# Varying a minibinder against ribonuclease P protein

The target was the ribonuclease P protein component from a Burkholderiales bacterium.

Target sequence: MTAGAMSSRKAVLKKAADFQRVMSQGRRKQGRWLVLSATGGTSEGARLGLVVAKRLAKRAVDRNTIKRILRESFRRVATDLAAVDVVMRLRQPWPEEARADLAVEARRLLGEIK

Starting binder sequence: SEEEEALLAFLIFILELIKTGKIDPEKFGVNVKDISELIGKKNPKSSSFFNKLLKKYSEKKLIKLFKKIIKAAESEEPIDDLEDIVEEFI

Modelled complex:
Amino acid sequence: MTAGAMSSRKAVLKKAADFQRVMSQGRRKQGRWLVLSATGGTSEGARLGLVVAKRLAKRAVDRNTIKRILRESFRRVATDLAAVDVVMRLRQPWPEEARADLAVEARRLLGEIK
Amino acid sequence: SEEEEALLAFLIFILELIKTGKIDPEKFGVNVKDISELIGKKNPKSSSFFNKLLKKYSEKKLIKLFKKIIKAAESEEPIDDLEDIVEEFI
Repeated sequence: MTAGAMSSRKAVLKKAADFQRVMSQGRRKQGRWLVLSATGGTSEGARLGLVVAKRLAKRAVDRNTIKRILRESFRRVATDLAAVDVVMRLRQPWPEEARADLAVEARRLLGEIK
Repeated sequence: SEEEEALLAFLIFILELIKTGKIDPEKFGVNVKDISELIGKKNPKSSSFFNKLLKKYSEKKLIKLFKKIIKAAESEEPIDDLEDIVEEFI
């Protein structure tokens, strides 16, 4: 079974322990909007966890929009990644008009962990 | 910052203990000594980090921190809440 044959559900970090491991042991890459942490994962392909603090995006609809952009950016490059666990964390408020800029940054940081 | 990320990773570890039932929040949310002992049994590196917190912050502030973690464990997006707690604490 490959990551490409499974739904995006299997490519998601859900457990707190997985977040803790990636945040404490992972290598950091930092951009304008995001901090990315990554470390070795399972043999089942790359997985993504997201942290969007409520102080940086107060409305739930805004947090969901940011998470959707980041998940899509991850999906587009996931098959090119080794089996790593990745956490992306928003580091500053993000203006809506910078939607494309956020996606470009996410893919750039993901490329730096290859 | 590195300090913020280290604290977040620690709070996520505590959240996992609460969620897996390895900490009873009703028993341990008010006594830092009990929390330190339990952390040491589960993860010595996290125990060392907690001892650094004990040296830097008052017991009262740390108990308040744990009460916020316990409340965050009840939320829909607990890790997002932990990030806010880190920012407020530091």

All structures and effects reported here are a model's predictions, plausible but untested by experiment.

## Helix 1 and helix 6

The first variant was E5F/F13L/E16P, in the binder's helix 1. E5 had formed salt bridges with target R28 and R89, F13 had rested on target Q20, and E16 on target A16. Predicted binding was about the same, so the starting design remained the reference, the best design so far. F5 traded the salt bridges for packing on target M23 and R28, while L13 and P16 kept their predecessors' partners. Gains and losses may have cancelled.

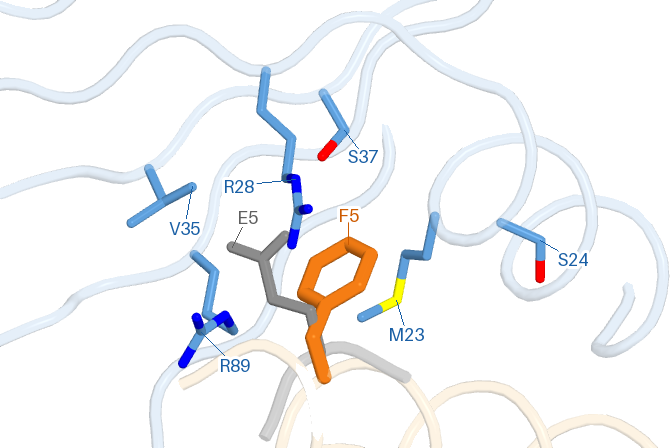
E5F near target M23, R28 and R89, with the old side chain gray, the new one orange and target residues blue. Here and below, any dashes link polar atoms that lie close in one sampled model; only those that persist from model to model count as bonds in the text.

E83D shortened a helix 6 residue that lay against target V51 and A53 and paired with R55 and R89. The substitution was predicted to boost binding, and the variant became the reference. D83 kept those contacts and added a backbone hydrogen bond with target R55, although binder E87 lost its salt bridge to that arginine. The shorter acid probably let the helix sit more snugly.

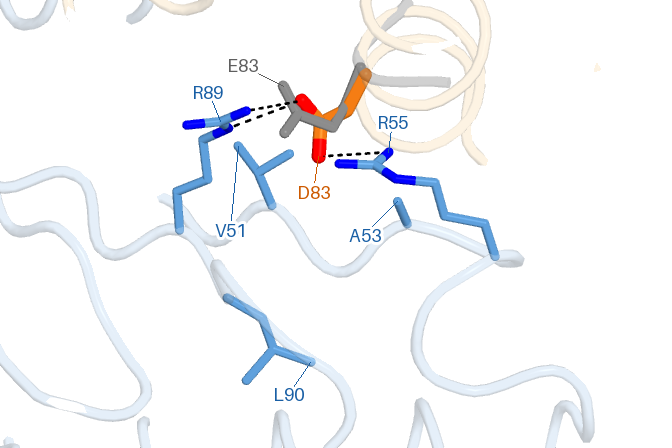
E83D among target V51, A53, R55 and R89.

In E16A/I79F, the outgoing glutamate had touched target A16 and A17, and the isoleucine target F19 and V51. This variant was predicted to bind better and was carried forward. The new alanine kept both neighbors, and F79 lay against target A16 and F19. Binder L15 also reached target A16, and E87 regained its salt bridge. A larger nonpolar side chain and one less charge plausibly suited this hydrophobic patch, though their shares could not be separated.

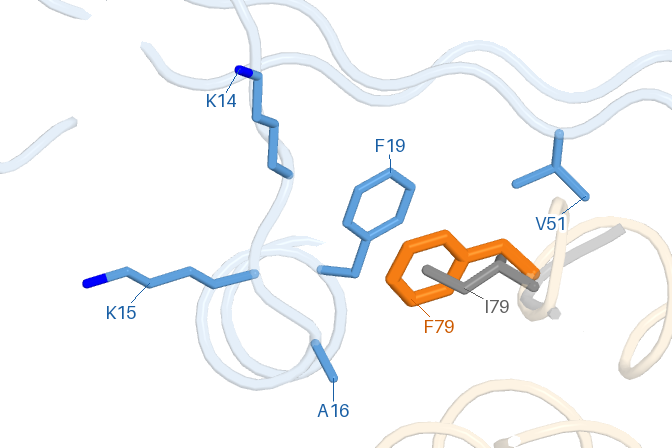
I79F beside target A16, F19 and V51.

L8P/F79L replaced the binder's L8, which leaned on target M23, and F79, which covered target A16 and F19. Predicted binding was far weaker, and the reference stood. The model could not place the variant reliably. Proline lacks the backbone NH that a helix needs, making it a likely culprit, but the smaller residue at 79 may have contributed.

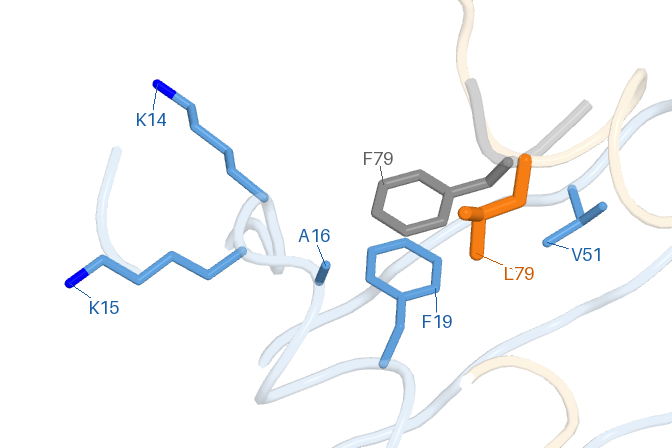
F79L near target A16 and F19, with the variant overlaid on the reference's pose.

## Around the target's basic patch

D80L replaced a binder aspartate that hydrogen-bonded to the backbone of target V52 and formed a salt bridge with K67. It was predicted to diminish binding sharply and was dropped. No dependable arrangement of the complex emerged. Leucine is similar in size but can make neither polar interaction, which suggested that these anchored the helix.

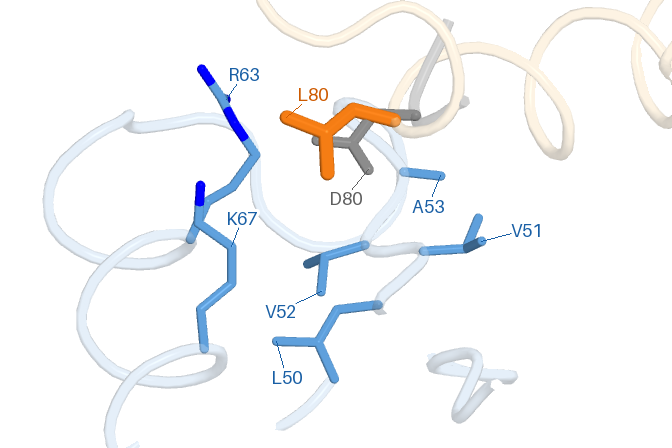
D80L next to target V52, R63 and K67.

L15E/D83K altered the binder's L15, in contact with target A16, and D83, which sat on target V51 and A53 and paired with R89. The variant was predicted to bind much worse and was set aside. Its position on the target was uncertain. A lysine between target R55 and R89 would probably be repelled, and a glutamate might fit poorly at the nonpolar patch. Either could have been responsible.

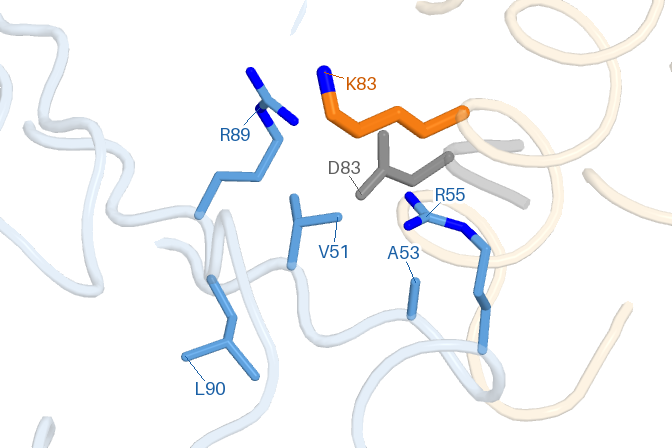
D83K near target R55 and R89, with the variant superimposed on the reference's pose.

F79I/E87D restored the original isoleucine in place of the ring on target A16 and F19, and shortened the acid paired with target R55. Predicted binding fell steeply, leaving the reference unchanged. The model settled on no clear binding mode. Earlier designs had docked with I79, so its return seemed an incomplete explanation; the shorter reach of D87 or the neighboring alanine at binder position 16 may have mattered.

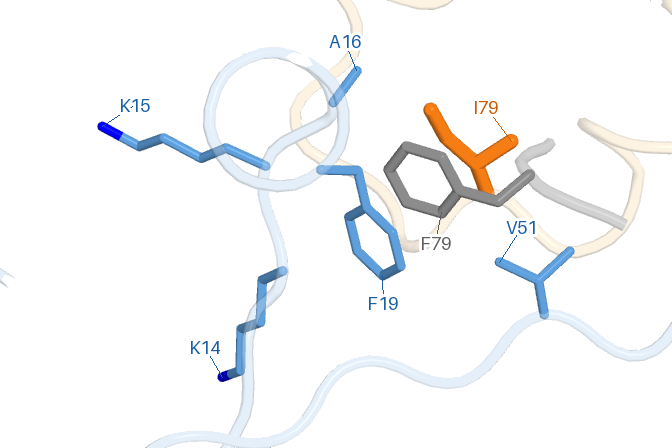
F79I facing target A16, F19 and V51.

## The hydrophobic patch and its edges

I12S/A16S put serines at two binder positions. I12 had nestled against target A16, F19 and Q20, and the binder's A16 against target A16 and A17. Predicted binding was weaker, and neither substitution was kept. S16 retained its neighbors, but S12 reached only Q20. Lost hydrophobic packing at 12 was the likelier cause, although serine's poor helix propensity could have counted at both sites.

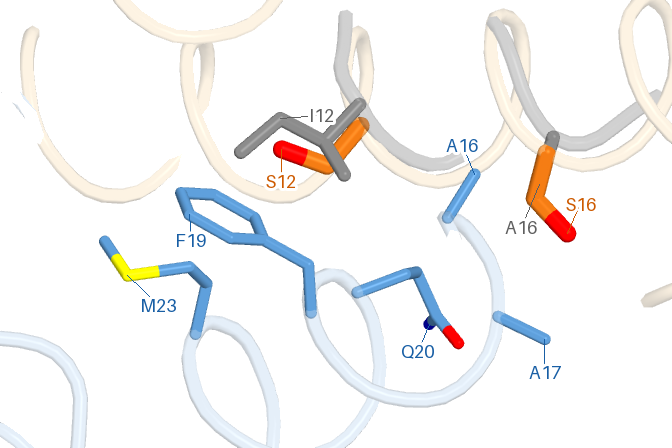
I12S and A16S opposite target A16, A17, F19 and Q20.

F79M exchanged the ring on target A16 and F19 for a flexible chain. The variant was predicted to bind about as well, and the reference kept F79. M79 touched the same residues, while binder A9 slipped off target M23 and D83 stopped packing on R89. A long nonpolar side chain apparently sufficed without being aromatic.

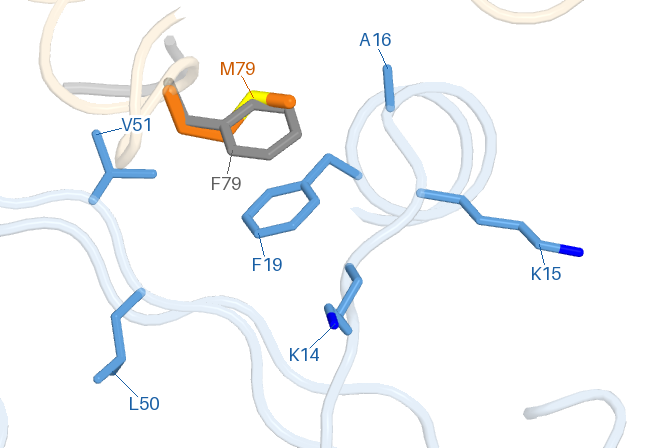
F79M alongside target A16, F19 and V51.

E5W/I63V/E87W removed the binder glutamates paired with target R28 and R89 (E5) and R55 (E87), and trimmed I63, which had no steady target contact. Predicted binding was stronger, making this the new reference. W5 spread over target M23, R28, V35, S37 and R89 and hydrogen-bonded to the M23 backbone. W87 lay on target R55 and L56, and V63 stayed clear of the interface. Binder E4 picked up a salt bridge to R89, and F79 reached target K14. The broad footprint of W5, with an NH that the earlier phenylalanine lacked, was a plausible source of the gain, though it was not tested alone.

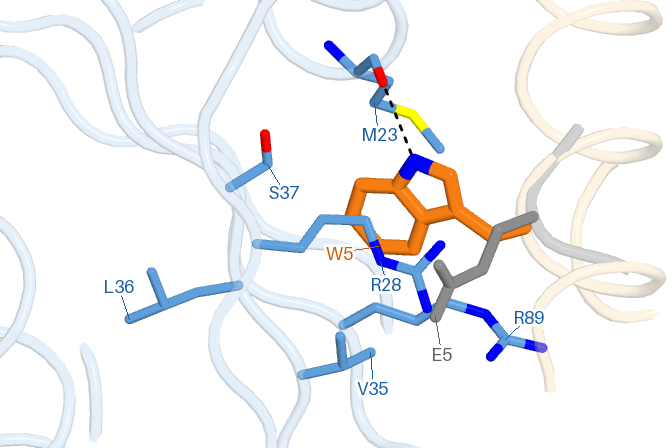
E5W against target M23, R28, V35, S37 and R89.

W5M/A9I changed that tryptophan, which spanned target M23 to R89 across the sheet, and the binder's A9, which touched target M23. The pair was predicted to diminish binding greatly and was discarded. No trustworthy complex was obtained. Methionine could supply neither the flat ring nor its hydrogen bond, but this variant could not distinguish that loss from the added bulk at 9.

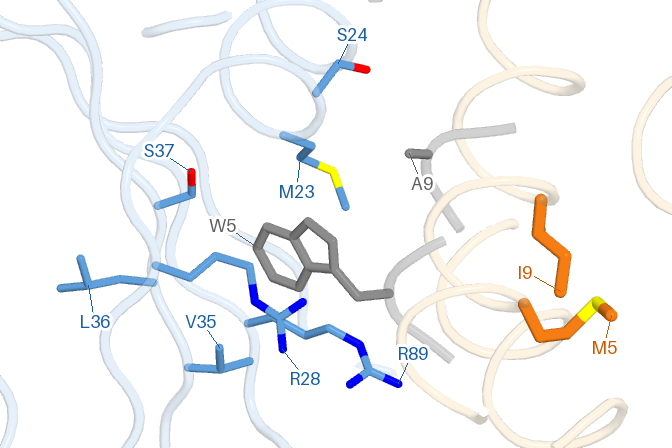
W5M and A9I near target M23, S24 and R28, with the variant laid over the reference's pose.

## Helix 6 along target residues 51 to 56

D80W/D84S replaced two binder aspartates. D80 had held the target's V52 backbone and K67, while D84 had rested on A53 and K54 and hydrogen-bonded to the R55 backbone. Predicted binding was much weaker, so both aspartates stayed. The binder had no well-defined placement. Removing carboxylates from this basic surface probably cost both charge pairing and backbone hydrogen bonds.

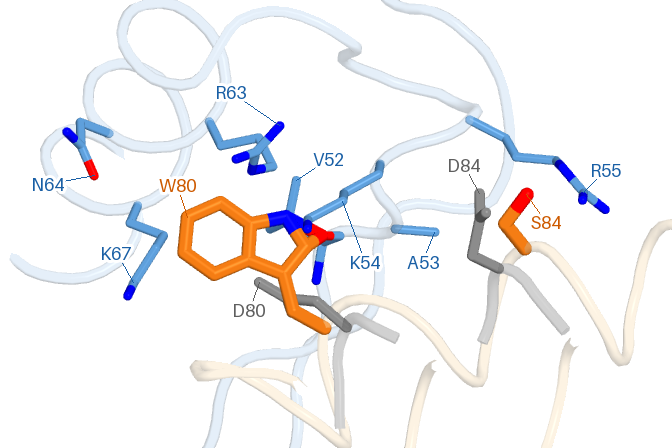
D80W and D84S by target V52, K54, R55 and K67.

S1E/D80Y changed the binder's first residue, which only grazed target R28, and again the aspartate bound to target V52 and K67. This variant was predicted to bind far worse and was not retained. Its docking was unresolved. Given the marginal role of S1 and the result for D80L, losing the aspartate was the probable cause.

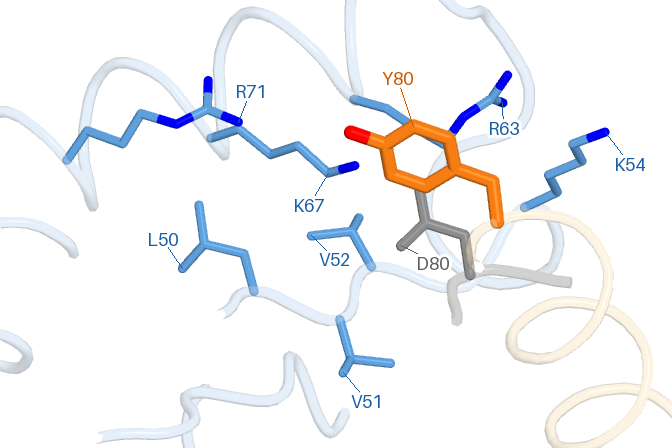
D80Y near target V52, R63 and K67, with the variant placed on the reference's pose.

D83E lengthened the binder acid that packed on target V51, A53 and R89 and formed a salt bridge with the last. The substitution was predicted to diminish binding strongly, and D83 was kept. E83 preserved the salt bridge but no longer packed on R89. Elsewhere, binder E4, A9 and F79 lost their contacts with target R89, M23 and K14, respectively. The extra methylene seemed to shift the whole binder, consistent with the earlier gain from E83D.

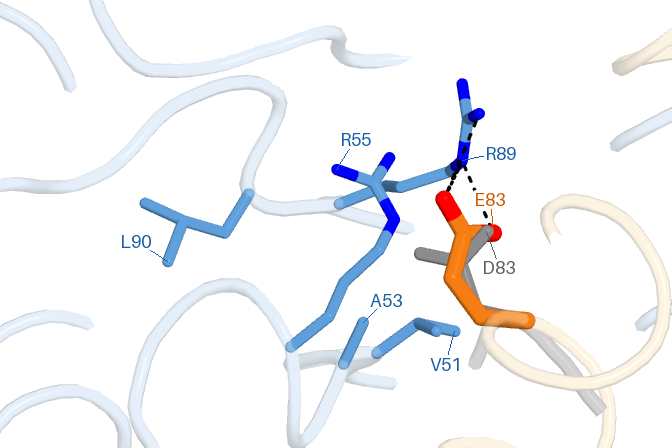
E83D's reversal, D83E, among target V51, A53, R55 and R89.

W87T replaced the binder ring lying on target R55 and L56. Predicted binding was essentially unchanged, and the reference retained W87. T87 lost L56 but touched R55 and hydrogen-bonded to it. This tolerance suggested that the earlier gain from E5W/I63V/E87W had not depended on a tryptophan at 87.

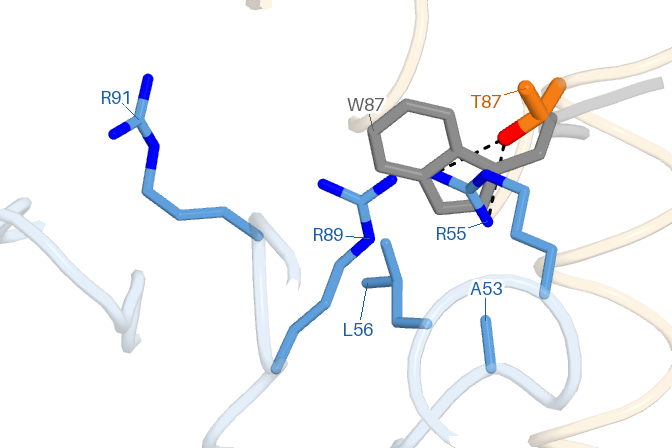
W87T beside target R55 and L56.

## Helix 1 at target M23

A9I/I69V enlarged the binder alanine touching target M23 and shortened I69, which had no lasting target contact. The variant was predicted to bind better and became the reference. I9 packed on target Q20, M23 and S24, while V69 remained away from the target. Binder I12 gained M23 and D83 regained a salt bridge with R55, although the E4–R89, F79–K14 and W87–L56 contacts disappeared. Fuller packing around M23 probably helped, though I69V could have contributed. The result also pointed to W5M as the main liability in W5M/A9I.

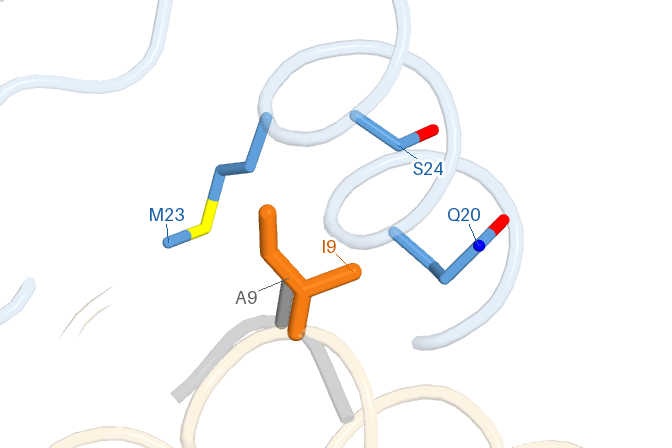
A9I against target Q20, M23 and S24.

## What the target wants

The best design overall carried E5W/A9I/E16A/I63V/I69V/I79F/E83D/E87W. It had a confidently modelled interface and was predicted to bind far better than the starting design.

Final binder sequence: SEEEWALLIFLIFILALIKTGKIDPEKFGVNVKDISELIGKKNPKSSSFFNKLLKKYSEKKLVKLFKKVIKAAESEEPFDDLDDIVWEFI

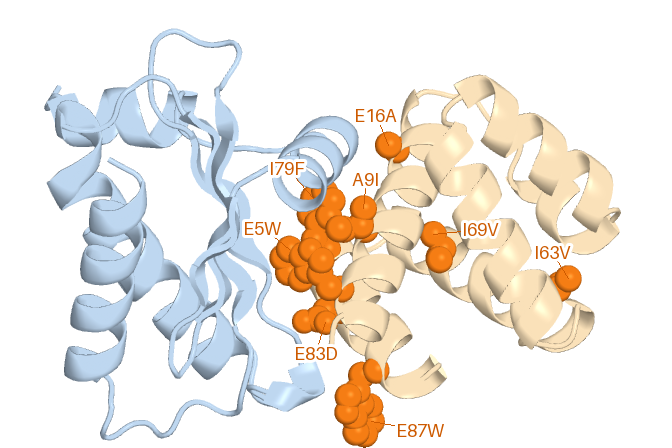
The final complex, with the target pale blue, the binder pale orange and side chains that differ from the start as orange spheres.

The predictions favored nonpolar cover for the target's A16, F19 and M23 surface. On the binder, this meant isoleucine at 9 and 12, leucine at 8 and 15, alanine at 16, and phenylalanine or methionine at 79. Tryptophan at 5 extended that cover onto target R28, V35 and R89. Several of these preferences came from combined substitutions and were therefore less certain.

Along target V51 to R55, the predictions favored short acids. Binder D80 engaged the V52 backbone and K67, D83 paired with R55 and R89, and D84 held the K54 and R55 backbone. Position 87 was more permissive, accepting tryptophan or threonine.

The clearest changes to avoid, for predicted binding, were replacing D80 and lengthening D83. Variants with lysine at 83, proline at 8, methionine at 5, leucine or a restored isoleucine at 79, or polar residues at 12 or 15 were also disfavored, though each carried a second substitution that may have shared the blame.